Student: Which surface does this nanobody cover? Its target is a bacterial RNA polymerase sigma-70 region 2 domain-containing protein, and I number both chains sequentially, without an antibody scheme.

Target: MFESYNEIAQKYKKPALKYERSLISLAKKGKKSARDELLYYQIGFLLYRVKNILYPSVLKYYGEDILQECFDLALKKIDTYNLRYRDKKGNLKPVYFRSYIWKGITGVIVSSIKKRKEILFSELSDNYENTI

Starting nanobody: QVQLVESGGGLVQAGGSLRLSCAASGATFQIQQVTWFRQAPGKEREFVAAVESFDGETTYLPSVKGRFTISRDNAKNTVYLQMSSLKPEDTAVYYCGGTSIADSTDPEDYDYWGQGTQVTVSS

Folding the sequences together gives this model.
């Protein structure tokens, strides 16, 4: 199911934070090769999130579609990533892109489950509601 | 929801060892990193060690590096802190925290906390 993605994930493991942020900067300026490389570094992380959240039946039938929805969110989030983000104390707080998109990715996956299966939504929602 | 429960604390002589456990339950997919903090009386919570759930990457407070080892058992949803060569200055309540932010050492970034386990190192 995810064979070509697994190959990319093995090649593009977590980069140095400074390097990742340079890719983000170039991607914001419209450099397509930087955008593509940045996304390649996210593939392993996104596969992990999809596999870790989805029940086996949803993963089997919808996993690739949901993964594509995660890519679409990640692309949109490039523009909103703040290279000069500061915490409440005023300190610069550079973060990995995957940390920036983490909660949004959760929302995409959970919303996609809700669209497709009530039974799986019921079981996941019980766990999700107890966390929220 | 996520629940974190620490265990394994106790009284130990200087030079001794302890293994702390942080058992996670509930919607644990919301946690990207589990981190041990410690707090001595009258002091702020101090970062000790962290492990990321995705890639297993670890980070340590310099003063414990080489003496403490953090690890994760994914099958048990449990993070361990193996403490060796313990010193009286390691005496504290040890907390595990869970966050969605990789490489964070700031307690304010942590959404989930256990109740803590006491570690006391006698001289």
């Amino acid at each position: 199911m995810f064979e070509s993605y697994n190959e990319i994930a093995q090649k593009y493991k977590k980069p140095a934070l400074k390097y990742e942020r340079s890719l983000i900067s170039l991607a914001k300026k419209g450099k397509k090769s930087a955008r593509d490389e940045l996304l390649y570094y996210q593939i392993g992380f996104l596969l992990y999130r999809v596999k870790n959240i989805l029940y086996p039946s949803v993963l089997k039938y919808y996993g690739e579609d949901i993964l594509q929805e995660c890519f679409d969110l990640a692309l949109k989030k490039i523009d909103t990533y703040n290279l000069r983000y500061r915490d409440k104390k005023g300190n610069l707080k550079p973060v990995y892109f995957r940390s920036y998109i983490w909660k949004g990715i959760t929302g995409v996956i959970v919303s996609s489950i809700k669209k497709r299966k009530e039974i799986l939504f019921s079981e996941l929602s019980d766990n999700y509601e107890n966390t929220i | 929801q996520v629940q974190l429960v620490e265990s394994g604390g106790g009284l130990v002589q200087a030079g001794g060892s302890l293994r702390l456990s942080c058992a996670a339950s509930g919607a644990t997919f919301q946690i990207q990193q589990v981190t041990w903090f410690r707090q001595a009386p009258g002091k702020e919570r101090e970062f000790v060690a962290a492990v990321e759930s995705f890639d297993g990457e670890t980070t340590y407070l310099p003063s414990v590096k080489g003496r403490f080892t953090i690890s994760r058992d994914n099958a048990k949803n449990t993070v361990y802190l193996q403490m060796s060569s313990l010193k009286p200055e390691d005496t504290a309540v040890y907390y595990c925290g869970g966050t969605s932010i990789a490489d964070s050492t700031d307690p304010e970034d942590y959404d989930y906390w256990g109740q803590g386990t006491q570690v006391t190192v006698s001289s």

Tutor: A mostly helical face, running across target F45, Y48, R49, R98, S99 and W102, with loop lysines K14 and K93 alongside. It mixes aromatic surface with positive charge. All structures and outcomes here are computed predictions, untested by experiment.

Student: Call the best design so far the template. Does binding get better or worse with D55E and I101Y?

Tutor: Better, the prediction says, so this candidate becomes the template. In CDR2, E55 keeps the salt bridge to target R98. In CDR3, tyrosine rests against target V95 and S99, which isoleucine only grazes. The added contact may help, though binder E52 and D103 lose salt bridges, and neither edit can be credited alone.

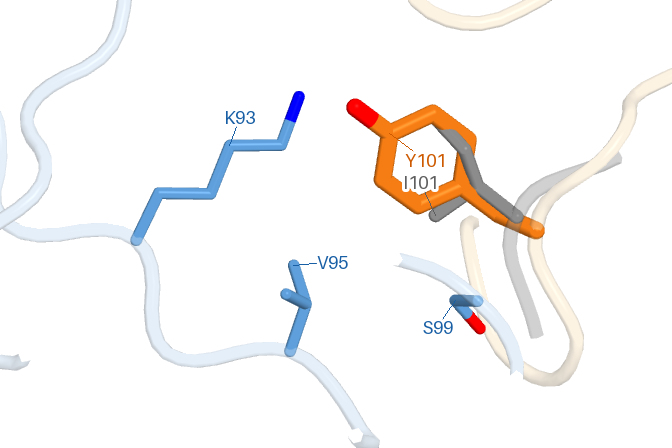
I101Y near target K93, V95 and S99, with the old side chain gray, the new one orange and target residues blue. Each close-up shows one of several predicted models, with close polar atoms joined by dashes; the description keeps to bonds found in a majority of the models.

Student: Imagine the template with F29S and Y101P. How would its affinity compare?

Tutor: Predicted affinity is far lower, with no reliable pose. Serine removes the CDR1 ring that lies against target I53, T106 and V110, while proline removes the tyrosine and constrains the CDR3 backbone. Either could be responsible.

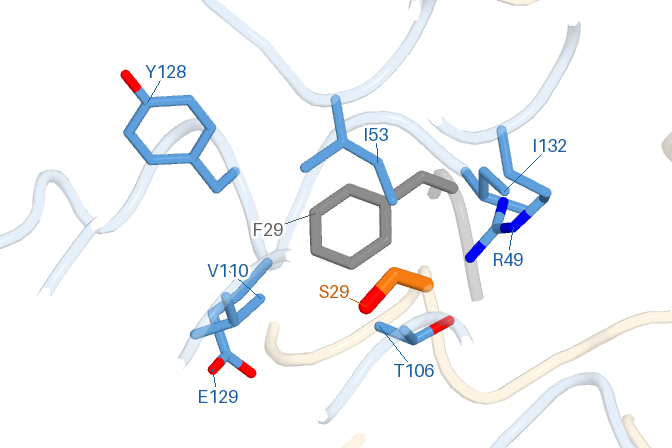
F29S with target R49, I53, T106 and V110.

Student: True or false: V34M with Y101I would favor binding.

Tutor: True, as modelled, and both carry forward. Position 34 in CDR1 has no lasting target contact with either residue. The restored isoleucine touches target S99 but not V95, while binder D103 and D106 regain salt bridges to target K14 and K93. Perhaps the loop sits better, but the edits' shares are unclear.

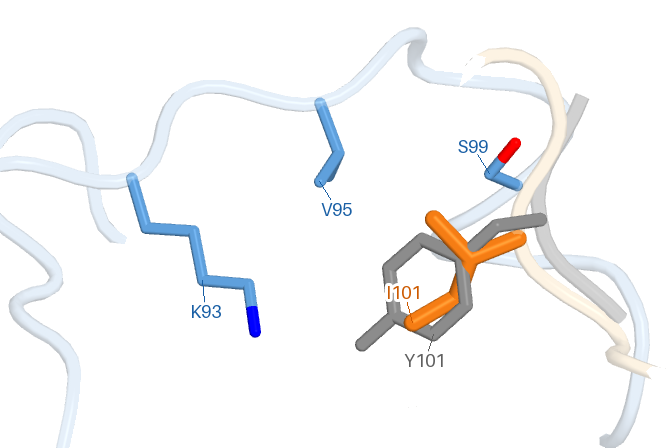
Y101I beside target K93, V95 and S99.

Student: Is Q32L harmful or helpful?

Tutor: Very harmful, apparently: no trustworthy complex is predicted. The template's Q32, in CDR1, leans on target W102. Leucine might seem a good partner for tryptophan, but it is branched and cannot hydrogen-bond through its side chain, so glutamine's shape or polarity probably matters.

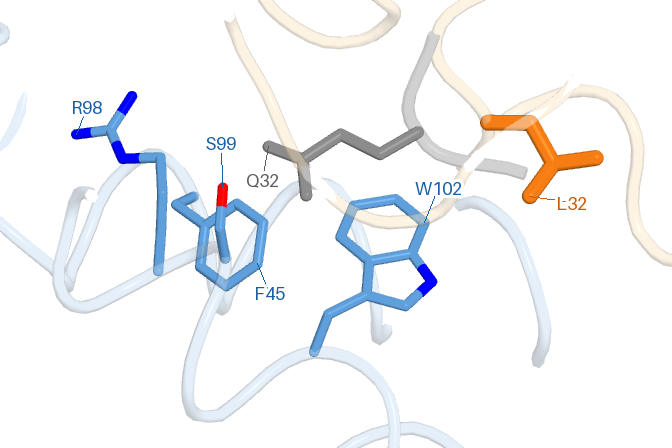
Q32L, laid onto the earlier design's pose, among target F45, R98, S99 and W102.

Student: Is the nanobody a worse binder after D111N?

Tutor: Yes, it is predicted to bind far worse. D111 in CDR3 pairs with target K103, whereas asparagine, similar in size but neutral, finds no stable partner. Binder S100, A102 and D103 lose contacts too, suggesting that this charge pair steadies the loop.

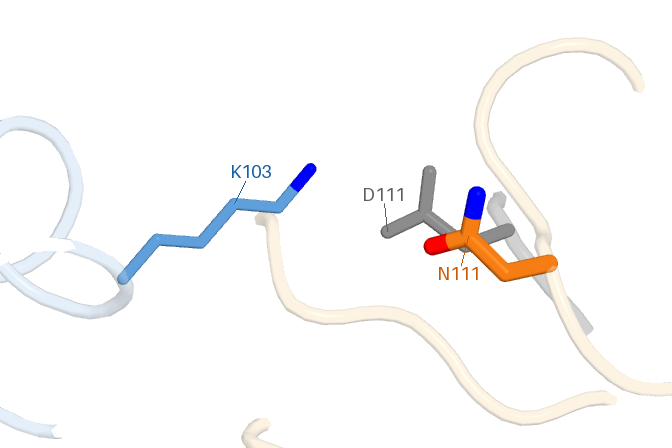
D111N and target K103.

Student: After A102V and D106E, does it bind more or less avidly?

Tutor: Less avidly, the modelling suggests. Valine keeps the backbone hydrogen bond to target S99 and adds contact with target Y96 and R98. But E106 loses aspartate's bridge to target K93, and binder D111 loses its own to K103. The lost charge pairs may outweigh the new packing.

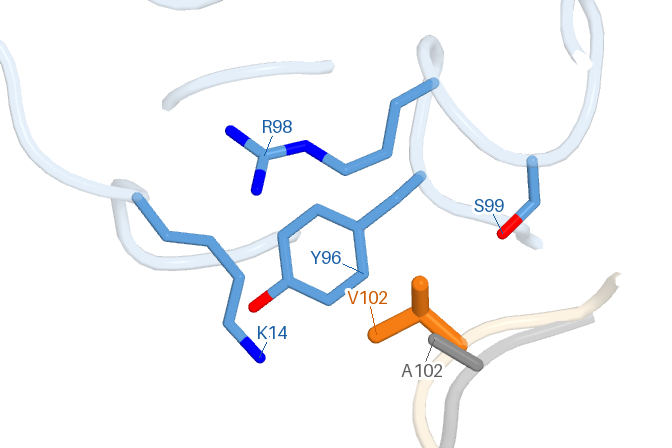
A102V among target K14, Y96, R98 and S99.

Student: Does Q30R make binding worse or better?

Tutor: Better, going by the prediction, and it joins the template. This CDR1 position keeps its backbone hydrogen bond to target W102, and arginine also lies along target T106. No salt bridge appears, so the benefit plausibly comes from the longer side chain's reach.

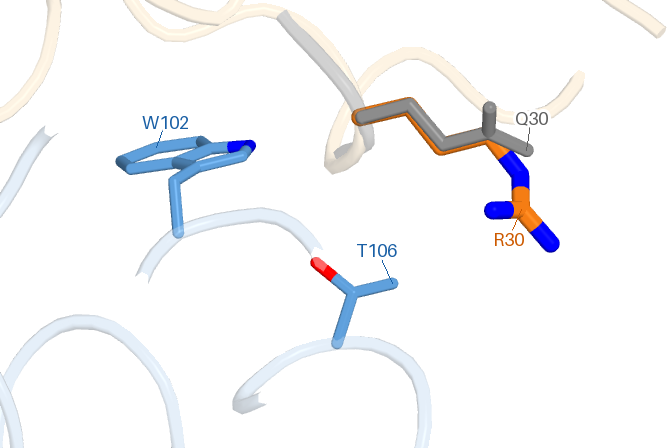
Q30R beside target W102 and T106.

Student: Suppose a candidate differs only by R30I and S100R. What happens to affinity?

Tutor: It is expected to be far lower. I30 retains the backbone bond but loses target T106. In CDR3, R100 touches target W102 and K103 as serine does, yet binder D106 and D111 lose their salt bridges and S53 its hydrogen bond to target Y48. This pair cannot separate the causes.

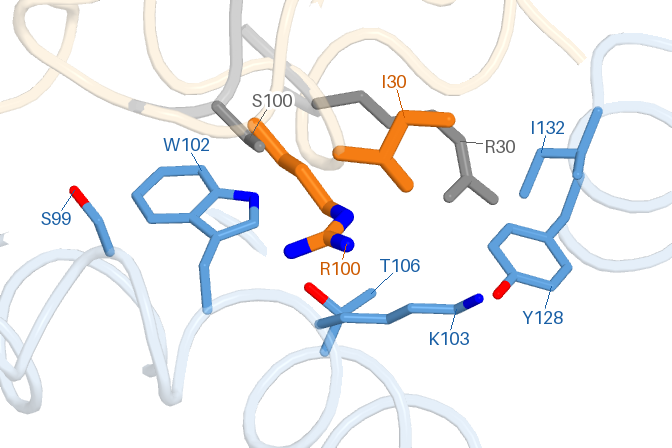
S100R and R30I with target S99, W102, K103 and T106.

Student: True or false: S100R alone would favor binding.

Tutor: False; it strongly disfavors predicted binding. Arginine gains a hydrogen bond to the backbone of target S99 but puts positive charge beside target K103, which loses its bridge to binder D111. Repulsion or crowding is the likely cause, and could account for the previous result too.

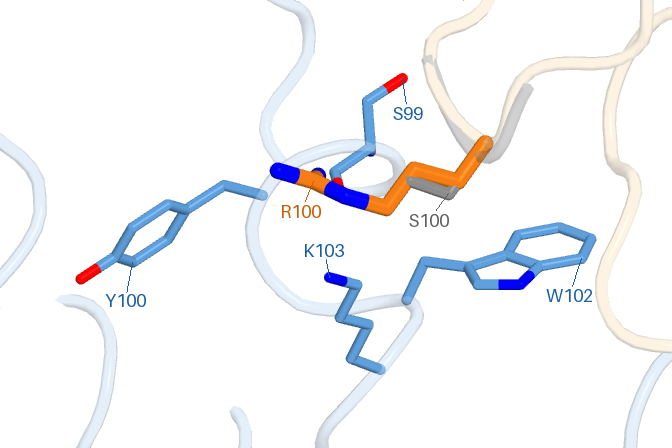
S100R near target S99, Y100, W102 and K103.

Student: Does F29Y help or harm?

Tutor: Neither, as computed, so F29 stays. Tyrosine keeps the backbone bond to target R49 and covers the same I53, T106 and V110. The ring seems to do the work, and a new bridge from binder E108 to target K88 brings no clear benefit.

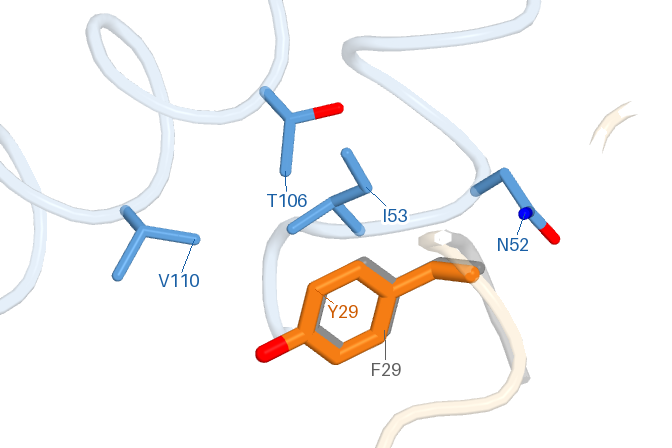
F29Y with target N52, I53, T106 and V110.

Student: Does it bind worse than the template after S53Y and D106S?

Tutor: Yes, far worse in the prediction. In CDR2, serine's hydrogen bond to target Y48 gives way to a glancing touch from the bulky tyrosine. S106 lacks the charge to pair with target K93. Two polar links go together, so the blame cannot be divided.

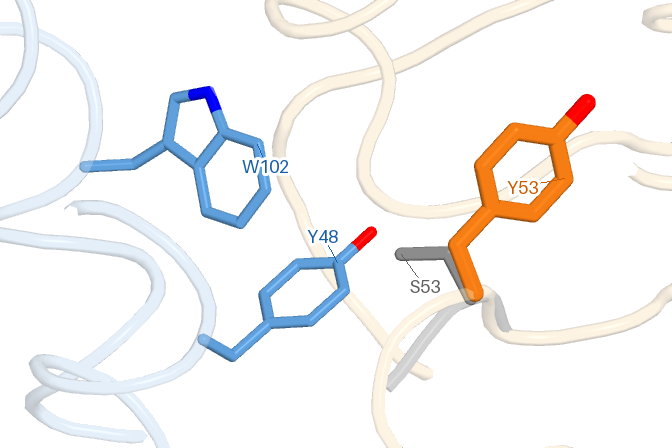
S53Y near target Y48 and W102.

Student: With R30I and S53D, is binding more or less avid?

Tutor: Less avid, the prediction indicates. D53 still hydrogen-bonds to target Y48 and also nestles against it, while I30 again loses target T106. That loss is a plausible cause, though aspartate may carry its own cost, since charges are hard to bury.

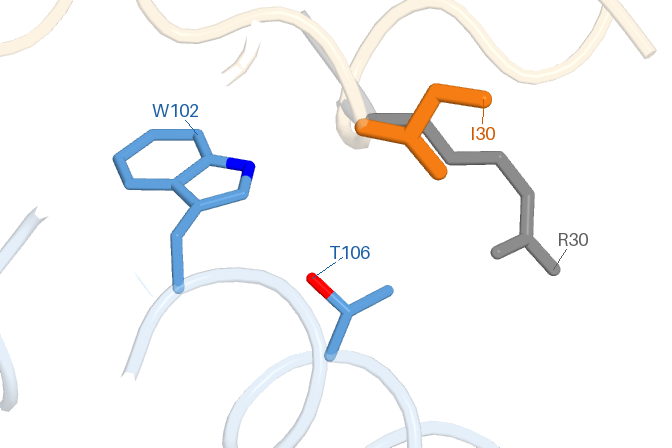
R30I beside target W102 and T106.

Student: Is binding better or worse with I31V and D111N?

Tutor: Much worse, by the modelling. Position 31 in CDR1 only brushes target W102 either way. N111 again gives up target K103, and binder D103 and D106 lose their bridges. D111N alone was similarly damaging on an earlier template, making it the likelier cause.

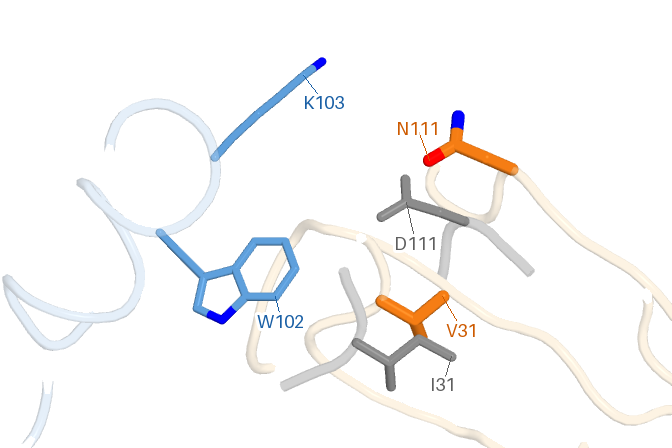
I31V and D111N with target W102 and K103.

Student: How would affinity compare with just R30N?

Tutor: Predicted affinity is lower. Asparagine touches target K103 and hydrogen-bonds to T106, but the backbone bond to target W102 shifts from position 30 to binder F29, whose ring leaves target T106 and V110. The new polar contact seems to come at the expense of nonpolar packing.

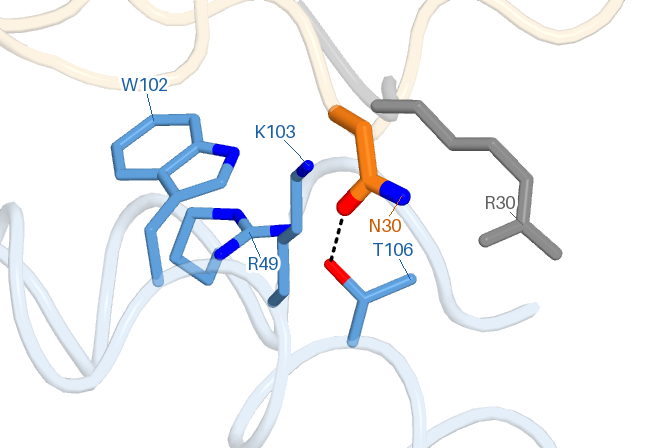
R30N among target R49, W102, K103 and T106.

Student: True or false: I101A would favor binding.

Tutor: False; it is computed to weaken binding. Alanine no longer reaches target S99, and its neighbors loosen: binder S100 leaves target W102, and A102 loses its backbone bond to S99. Despite new contacts elsewhere, this suggests that isoleucine supports the loop.

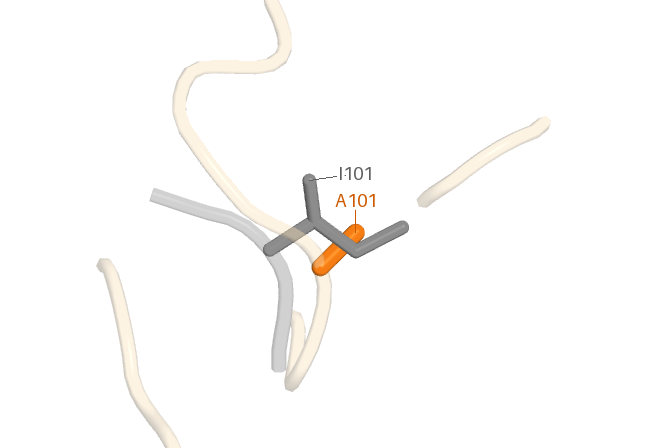
I101A, with the old binder laid onto the new pose and no target residue close enough to draw.

Student: Are F29M and E55G together helpful or harmful?

Tutor: Harmful, according to the prediction. Methionine holds target I53 but misses T106 and V110, and glycine has no side chain to pair with target R98. A regained bridge from binder E52 to target K14 apparently cannot compensate. Either edit may contribute.

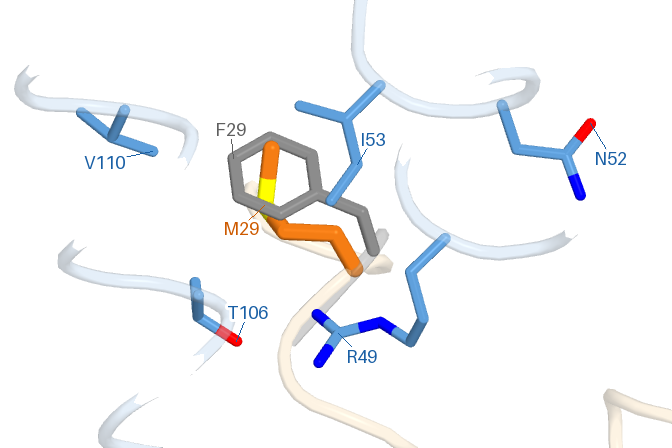
F29M with target R49, N52, I53, T106 and V110.

Student: Is it a worse binder after D103W?

Tutor: Yes, it is expected to bind far worse. Tryptophan in CDR3 lies against target K14 and Y96 but replaces the salt bridge to K14. This lysine appears to want an opposite charge, though bulk may also hurt.

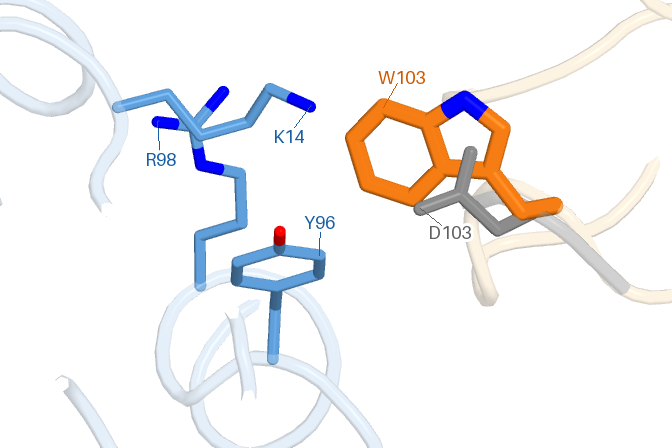
D103W near target K14, Y96 and R98.

Student: And after I101F, does it bind more or less avidly?

Tutor: Less avidly, as modelled. Phenylalanine adds contact with target V95, but binder Q32 loses its hydrogen bond to target S99 and D103 its bridge to K14. That bridge was also absent with tyrosine here, so a ring may displace the loop. The early gain with I101Y may therefore owe more to D55E, though nothing isolates it.

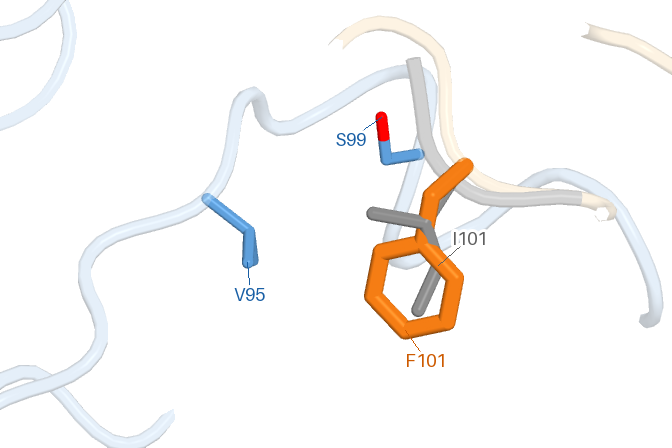
I101F beside target V95 and S99.

Student: Which design is best overall?

Tutor: The template carrying Q30R, V34M and D55E. It is predicted to bind far better than the start, with a confidently modelled interface, although only Q30R is assessed on its own.

Final nanobody: QVQLVESGGGLVQAGGSLRLSCAASGATFRIQQMTWFRQAPGKEREFVAAVESFEGETTYLPSVKGRFTISRDNAKNTVYLQMSSLKPEDTAVYYCGGTSIADSTDPEDYDYWGQGTQVTVSS

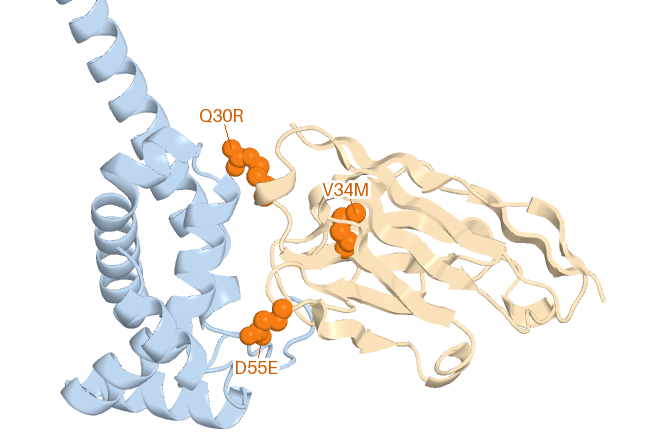
The whole final complex, with the target pale blue, the binder pale orange and side chains that differ from the start as orange spheres.

Student: So what does this target want from a binder?

Tutor: The predictions favor acidic side chains facing its positive charges. Binder D111 with target K103 and binder D103 with target K14 have the clearest support. Binder E55 with target R98 and D106 with K93 change only alongside other edits. Binder E57 and D109 also pair with target K14 and K93, but are never varied.

In CDR1, the predictions favor an aromatic ring at 29 over target I53, T106 and V110, arginine at 30 along T106, and glutamine at 32 against W102. In CDR2, the best design keeps a small hydrogen-bonding serine at 53 for target Y48, and the unvaried F54 against target G44, F45, Y48 and R98. In CDR3, serine suits 100, and mid-sized isoleucine at 101 fares better than alanine or phenylalanine.

They argue against leucine at 32, arginine at 100 beside target K103, and trading salt bridges for extra packing. A new contact seems worthwhile only when those around it survive.